The surface this binder covered was made of two helical stretches, where a tyrosine and several leucines and alanines lay among charged side chains. It belonged to the C-type cytochrome biogenesis protein CcmI from an Acidobacteriota bacterium, and the sequence used may be just one domain.

Target: MTLLVLLYVFYLPGKLRLGPEKTRLSFLQERKETVYENLRDLNFDFRAGKLPEADFKTMERSLEDEAAGILAEIASLERFEEQRS

Starting 64-residue minibinder: DIKEKVEEYERIVERDGDSETLASVLEQLEELVAEAAENGGSPEDVRYAIRVIVRIIEKIPEKK

The two are predicted to dock like this:
């Protein structure tokens, strides 16, 4: 057992497990929030007149498709974890 | 089908509902999107639902 393992235990009091599925769900949740913020900012920039309509439509569609995929994957992982438990 | 539900939720959002109501609508919209995306729902209806979600996000400040 190395000192680094003990430091991890002391410095990560909220989560001691490093399971890949928990990390993946947490990552997807963070990415979801990032995509939502990007869409919020995109809408704000468009309403402020900083963005041409064609660029807005292209970027909005791309971000909306990404958000949908993230939501679907989050829901799938949550159902999968409930079944395993 | 999901378009009608999203339109109902959009009317609730436009009425400036309280933040508890908007948070509930957000959660329900996310579930609708996930089901539609997994089941091959209309991409246009899914994107519409995402647009309503973003409008809710614009109204509910998140503390950072």
């Amino acid at each position: 057992m190395t000192l680094l393992v003990l430091l991890y235990v002391f410095y990560l009091p909220g989560k001691l497990r490093l399971g890949p599925e928990k990390t993946r769900l947490s990552f997807l949740q963070e990415r979801k929030e990032t995509v939502y913020e990007n869409l919020r900012d995109l809408n704000f920039d468009f309403r402020a007149g900083k963005l041409p309509e064609a660029d807005f439509k292209t970027m909005e569609r791309s971000l909306e498709d990404e958000a949908a995929g993230i939501l679907a994957e989050i829901a799938s992982l949550e159902r999968f974890e409930e079944q395993r438990s | 089908d999901i378009k009608e539900k999203v339109e109902e939720y959009e009317r609730i959002v436009e009425r400036d509902g309280d933040s508890e109501t908007l948070a509930s609508v957000l959660e329900q919209l996310e579930e609708l999107v996930a089901e539609a995306a997994e089941n091959g729902g209309s991409p246009e209806d899914v994107r519409y639902a995402i647009r309503v979600i973003v409008r809710i996000i614009e109204k509910i400040p998140e503390k950072k």

All structures and outcomes here were computed, so they are predictions of binding and not measurements. The binder met the target with its second and third helices. Every mutation was in the binder, and each step was built on and compared with the best design so far.

The first step was Ala37Asn + Ile50Arg + Ile57Met. In helix 2, Ala37 grazed target Ala68 and Ala72. In helix 3, Ile50 rested on target Glu64 and Ala67, and Ile57 on target Tyr36. The variant ranked far worse and could not be docked reliably. A long, charged arginine may have fitted poorly at position 50, but the three effects could not be separated.

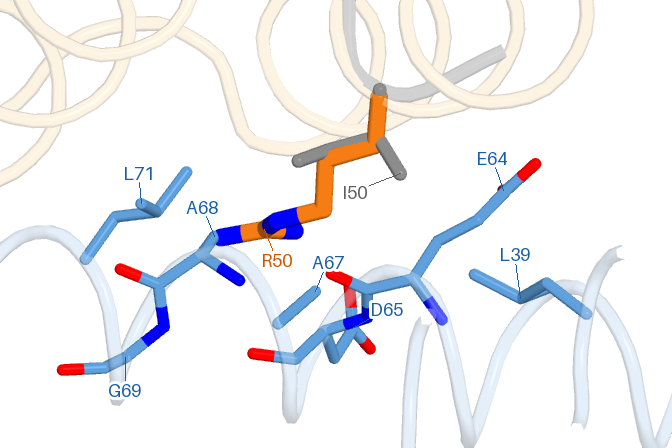
Ile50Arg is overlaid on the earlier pose near target Glu64 and Ala67, with the old side chain gray, the new one orange and target residues blue. Only one of the repeated predictions is pictured each time, with dashes for its possible hydrogen bonds; the text follows the consensus of the predictions, so the two can differ.

Next came Glu30Tyr + Arg51Lys + Lys64Met. Glu30, in helix 2, formed a salt bridge with target Lys32, hydrogen-bonded to target Tyr36 and touched target Leu71. Arg51, in helix 3, paired with target Glu64, while the binder's terminal Lys64 had no lasting contact. The predicted effect was strongly negative, again with no trustworthy binding mode. Removing the well-connected carboxylate at position 30 was one plausible cause.

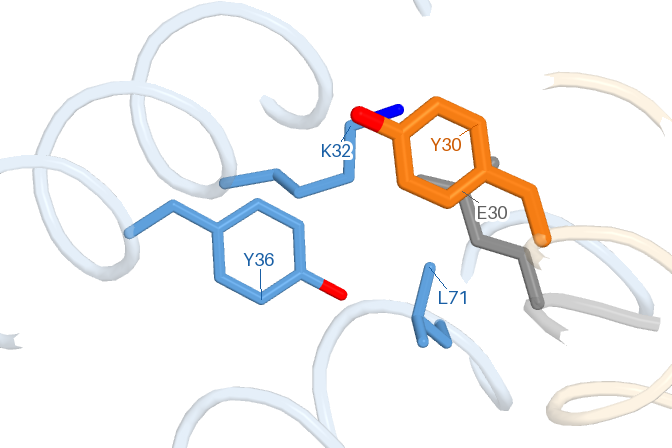
Glu30Tyr is shown with target Lys32, Tyr36 and Leu71.

Glu58Lys reversed the charge of a helix 3 residue that formed a salt bridge with target Arg47. It ranked worse. The lysine lay against target Arg40 and close to target Arg47, so an attraction had probably become a repulsion.

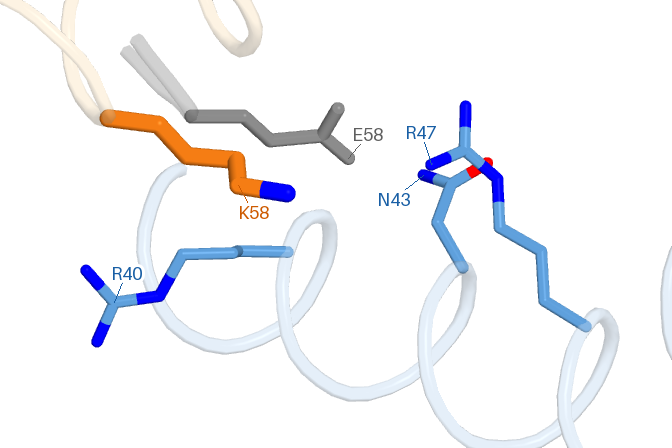
Glu58Lys appears beside target Arg40, Asn43 and Arg47.

Pro61Glu replaced a proline late in helix 3 that made no consistent target contact. The predicted effect was positive, and this became the best design so far. Glu61 only brushed target Arg40, but the binder's Val54, Ile57 and Glu58 all gained contact with that arginine. Proline lacks the backbone NH needed for helical hydrogen bonding, so removing it may have let the helix settle against the target.

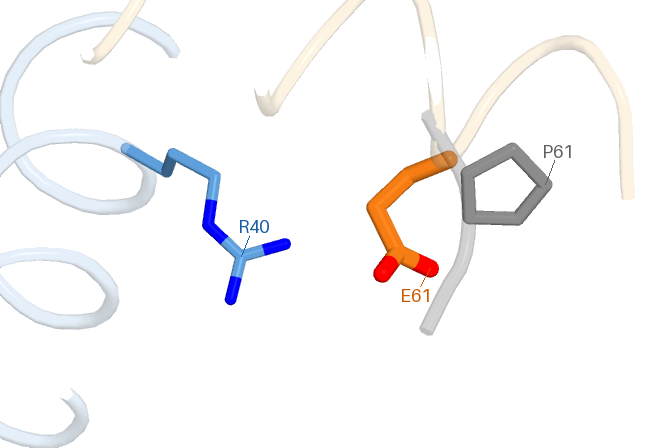
Pro61Glu is drawn with target Arg40.

Ile50Asn put a polar amide where isoleucine had touched target Glu64 and Ala67. This step ranked worse. Asn50 kept contact with target Glu64 and made hydrogen bonds to its backbone and to target Tyr36. Despite some new packing elsewhere, the binder's Glu30 lost its hydrogen bond to target Tyr36, and Glu58 lost one to target Asn43. The new bonds apparently did not repay those losses and the cost of taking an amide out of water.

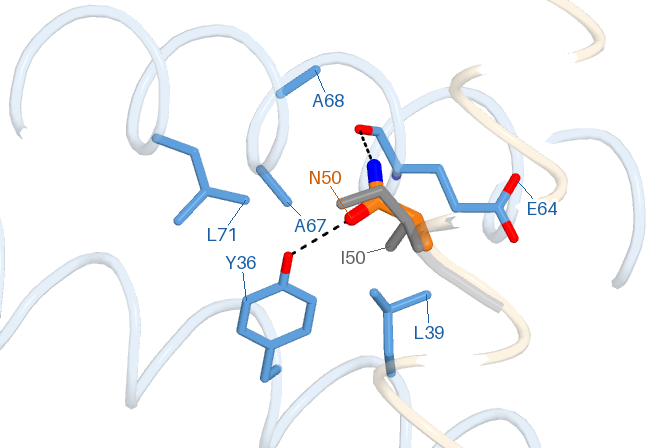
Ile50Asn is shown among target Tyr36, Leu39, Glu64 and Ala67.

Glu58Asp shortened the acid that touched target Arg40, hydrogen-bonded to target Asn43 and paired with target Arg47. The ranking was essentially unchanged, and Glu58 stayed. Aspartate gave up the latter two partners but formed a salt bridge with target Arg40, which suggested that either arginine could serve an acid here.

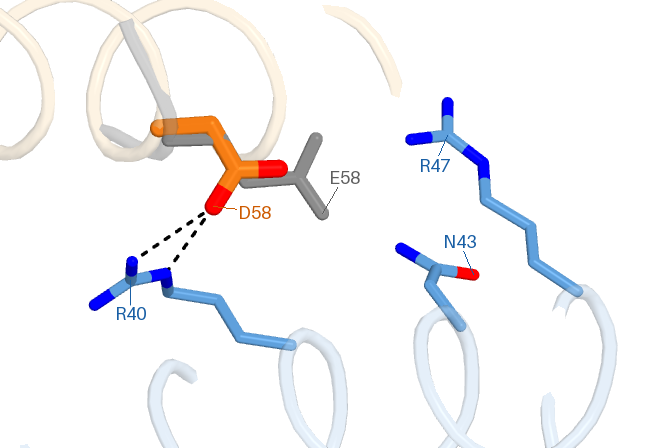
Glu58Asp appears with target Arg40, Asn43 and Arg47.

Glu30Asp applied the same shortening to the residue that engaged target Lys32, Tyr36 and Leu71. Here the design ranked far worse. The salt bridge survived, but the hydrogen bond and leucine contact did not. The binder's Val33 also left target Ala68, although positions 37, 38 and 46 gained contacts. Charge alone seemed insufficient, with glutamate's extra methylene probably supplying the necessary reach.

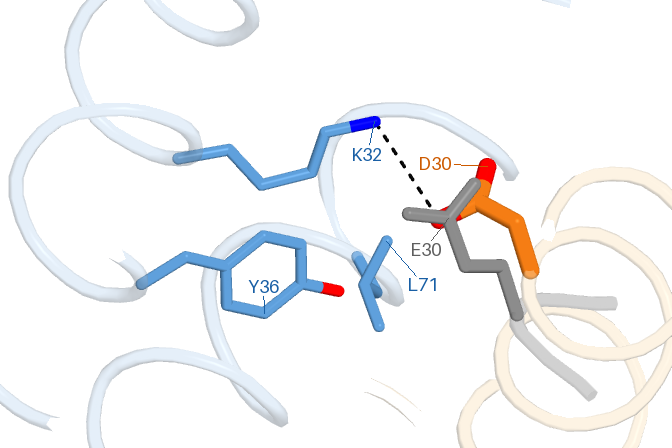
Glu30Asp is drawn beside target Lys32, Tyr36 and Leu71.

Gly17Pro + Val54Ile changed a loop glycine with no regular target partner and a helix 3 valine lying on target Leu39 and Arg40. The pair ranked better, and both were carried forward. Ile54 kept those contacts and added target Tyr36, while Pro17 stayed off the target. Fuller hydrophobic packing was a reasonable explanation, though a stiffer loop could also have contributed.

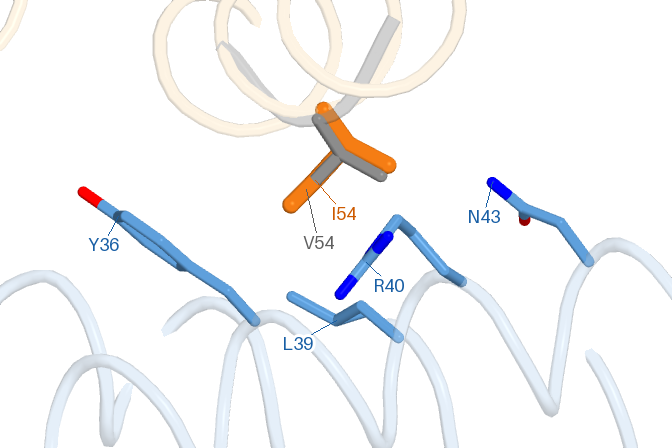
Val54Ile is shown with target Tyr36, Leu39, Arg40 and Asn43.

Glu30Arg put a positive charge in place of the acid that met target Lys32, Tyr36 and Leu71. A large negative effect was predicted. Arginine still touched the leucine, but it made no hydrogen bond to the tyrosine and sat near the like-charged lysine. The binder's Ala34 also lost target Leu71, and Glu58 its bond to target Asn43. Together with the aspartate result, this implied that position 30 needed both length and negative charge.

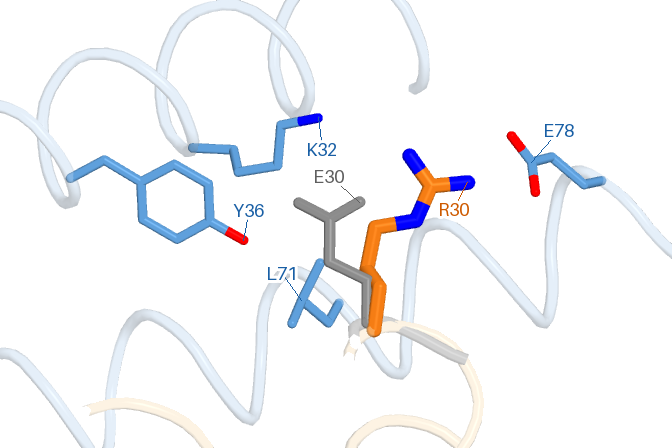
Glu30Arg appears among target Lys32, Tyr36, Leu71 and Glu78.

In Val33Met + Glu58Asp, the helix 2 valine had been sitting on target Ala68 and Leu71, and the glutamate had reached target Arg40, Asn43 and Arg47. The combination ranked worse. Met33 kept only the leucine contact, and Asp58 had only a salt bridge to target Arg40. Since Glu58Asp alone had been neutral, a poorer fit of the long, flexible methionine was the likelier cause, although that earlier test preceded Ile54.

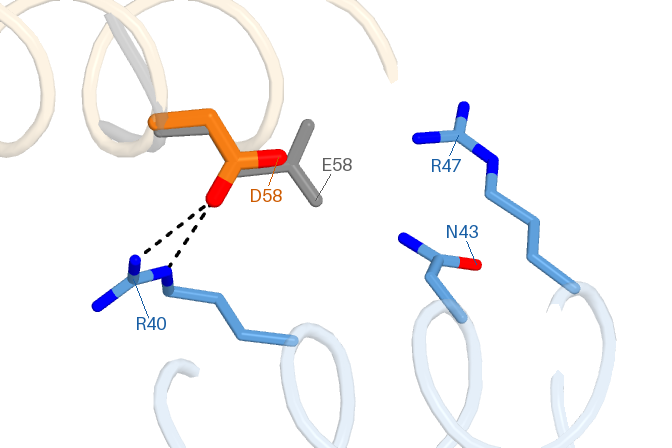
The Glu58Asp mutation of this pair is shown with target Arg40, Asn43 and Arg47.

Ala37Ile + Arg47Trp + Arg51Pro involved both contact helices. Ala37 lay just within reach of target Ala68 and Ala72. The binder's Arg47 leaned on target Arg61 and Glu64 and paired with target Asp65, while Arg51 paired with target Glu64. The predicted effect was sharply negative. Ile37 pressed on both alanines, and Trp47 and Pro51 kept the packing, but both salt bridges vanished. The binder's Ala34 and Glu38 also lost contacts. The missing charge pairs and a proline inside helix 3 could each have hurt.

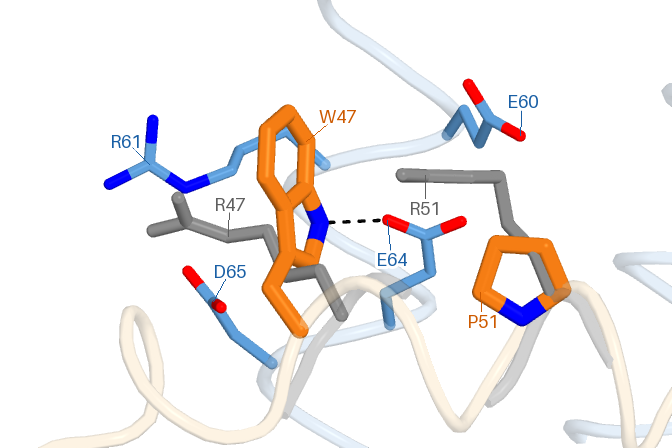
Arg47Trp + Arg51Pro is drawn with target Glu60, Arg61, Glu64 and Asp65.

Val46Leu + Ile50Asp altered neighboring turns of helix 3, where Val46 skimmed target Ala68 and Ile50 met target Glu64 and Ala67. It ranked far worse, leaving no dependable complex to inspect. An acid placed against target Glu64 was the main suspect, in line with the poorer result for polar asparagine, but Leu46 was not tested alone.

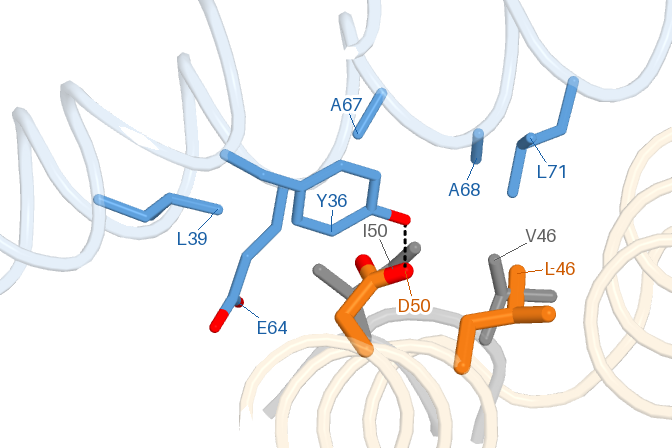
Val46Leu + Ile50Asp is shown near target Glu64, Ala67 and Ala68.

Ala34Leu + Glu58Ala enlarged a helix 2 alanine resting on target Leu71 and trimmed the glutamate that served target Arg40, Asn43 and Arg47. The result ranked much worse. Leu34 touched target Ala75 instead, Ala58 had no stable partner, and the binder's Glu38 came off target Ala72. New contacts, including a salt bridge from Glu61 to target Arg40, evidently fell short. Either the lost acid or the added bulk may have been responsible.

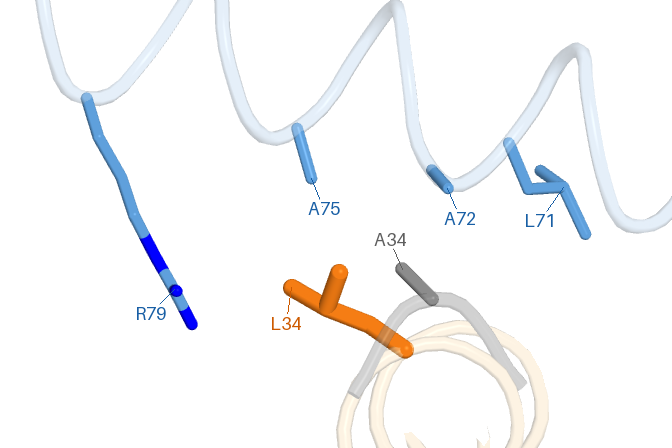
Ala34Leu appears with target Leu71, Ala72, Ala75 and Arg79.

Glu8Gly + Leu26Arg changed residues in helices 1 and 2, neither in sustained contact with the target. The predicted effect was neutral, and the pair was not kept. Gly8 stayed uninvolved, while Arg26 reached target Tyr36 and formed a salt bridge with target Glu33. It also came near target Lys32, whose repulsion may have offset the gain.

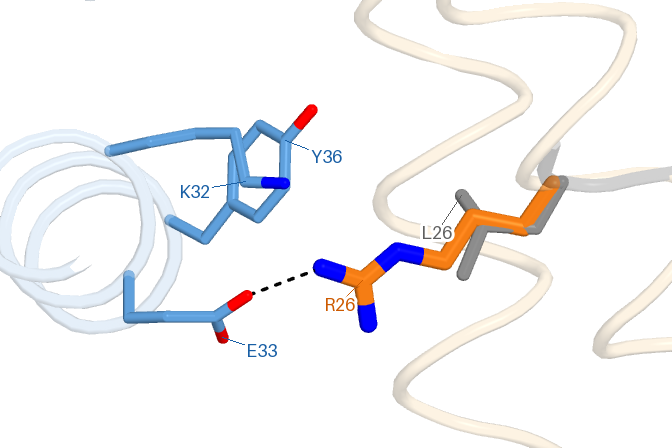
Leu26Arg is drawn with target Lys32, Glu33 and Tyr36.

Ser19Pro + Ala37Val combined two helix 2 positions, a serine off the interface and the alanine lightly touching target Ala68 and Ala72. The ranking hardly moved, so neither was adopted. Pro19 made no contact. Val37 sat more fully on both alanines, but the binder's Ala34 lost target Leu71 and Glu38 lost target Ala72. Ile37 had come with the same losses, suggesting that bulk here traded one contact for another.

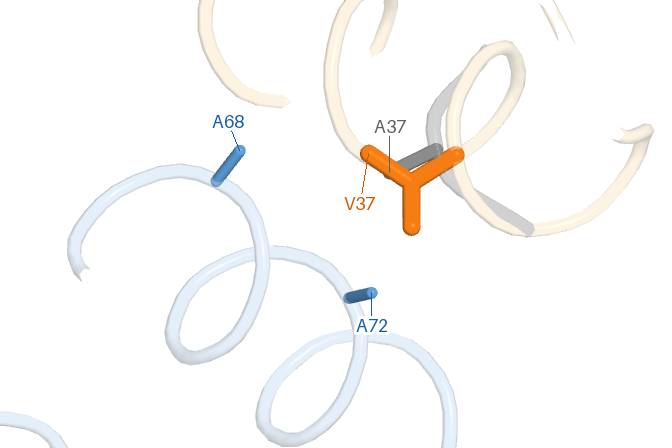
Ala37Val is shown facing target Ala68 and Ala72.

Ile53Leu swapped isomers at a helix 3 position lying against target Tyr36. It ranked about the same, and isoleucine was retained. Leucine preserved the tyrosine contact, and the binder's Ala37 settled onto target Ala68. Either branching pattern seemed able to cover the ring.

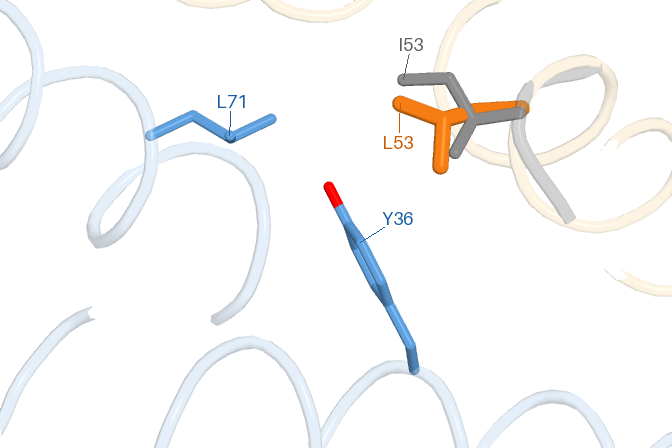
Ile53Leu appears beside target Tyr36 and Leu71.

Asp1Ser + Val46Ile + Ile50Val changed the noncontacting N-terminus, the valine at the edge of target Ala68, and the isoleucine on target Glu64 and Ala67. The predicted effect was positive, and all three were kept. Ser1 remained free, Ile46 still only grazed target Ala68, and Val50 retained just target Glu64, while the binder's Ala37 closed onto target Ala68. Moving bulk between adjacent turns may have improved the seating, but the contacts did not clearly explain the gain.

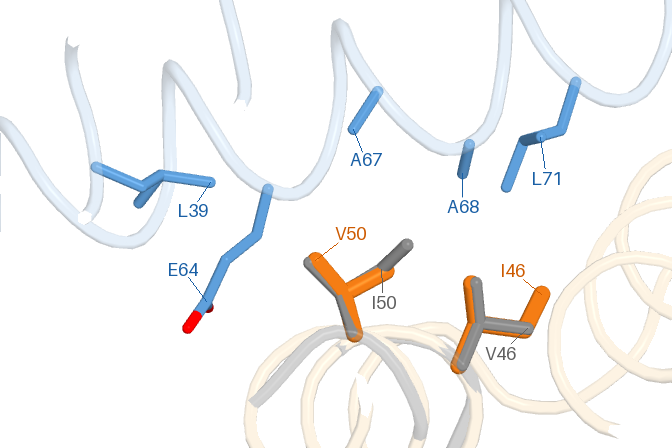
Val46Ile + Ile50Val is drawn with target Leu39, Glu64, Ala67, Ala68 and Leu71.

The best design overall carried Asp1Ser + Gly17Pro + Val46Ile + Ile50Val + Val54Ile + Pro61Glu. It ranked far better than the start, and its interface was predicted with confidence.

Final sequence: SIKEKVEEYERIVERDPDSETLASVLEQLEELVAEAAENGGSPEDIRYAVRVIIRIIEKIEEKK

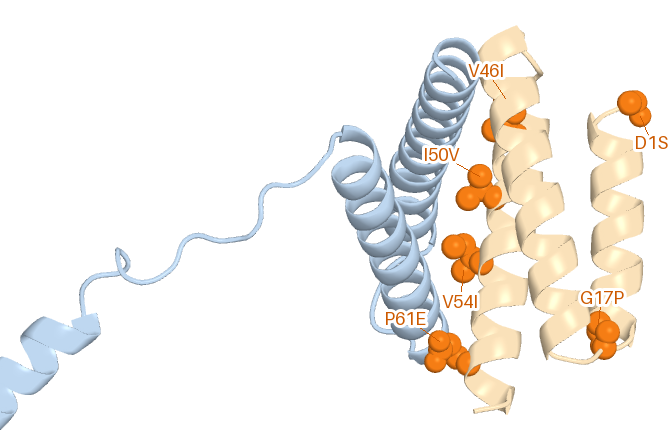
The final complex is shown with the target pale blue, the binder pale orange and the side chains that differ from the start as orange spheres.

For this target, the predictions favored a nonpolar center of modest side chains, flanked by matched charges. The binder's Ile53, Ile54 and Ile57 covered target Tyr36, with Ile54 also reaching target Leu39 and Arg40, and leucine was tolerated at 53. The binder's small Val33, Ala34 and Ala37 fitted the patch around target Ala68 and Leu71, and no step that enlarged them ranked better. Position 50 did best with valine or isoleucine.

Among the binder's polar residues, the clearest preference was glutamate at 30, which reached both target Lys32 and Tyr36. Position 58 favored an acid facing target Arg40 and Arg47. The binder's Glu38, Arg47 and Arg51 paired with target Arg79, Asp65 and Glu64, respectively, though none was tested alone. The predictions argued against shortening Glu30, placing a positive charge at 30 or 58, making position 50 polar or charged, and having proline in helix 3.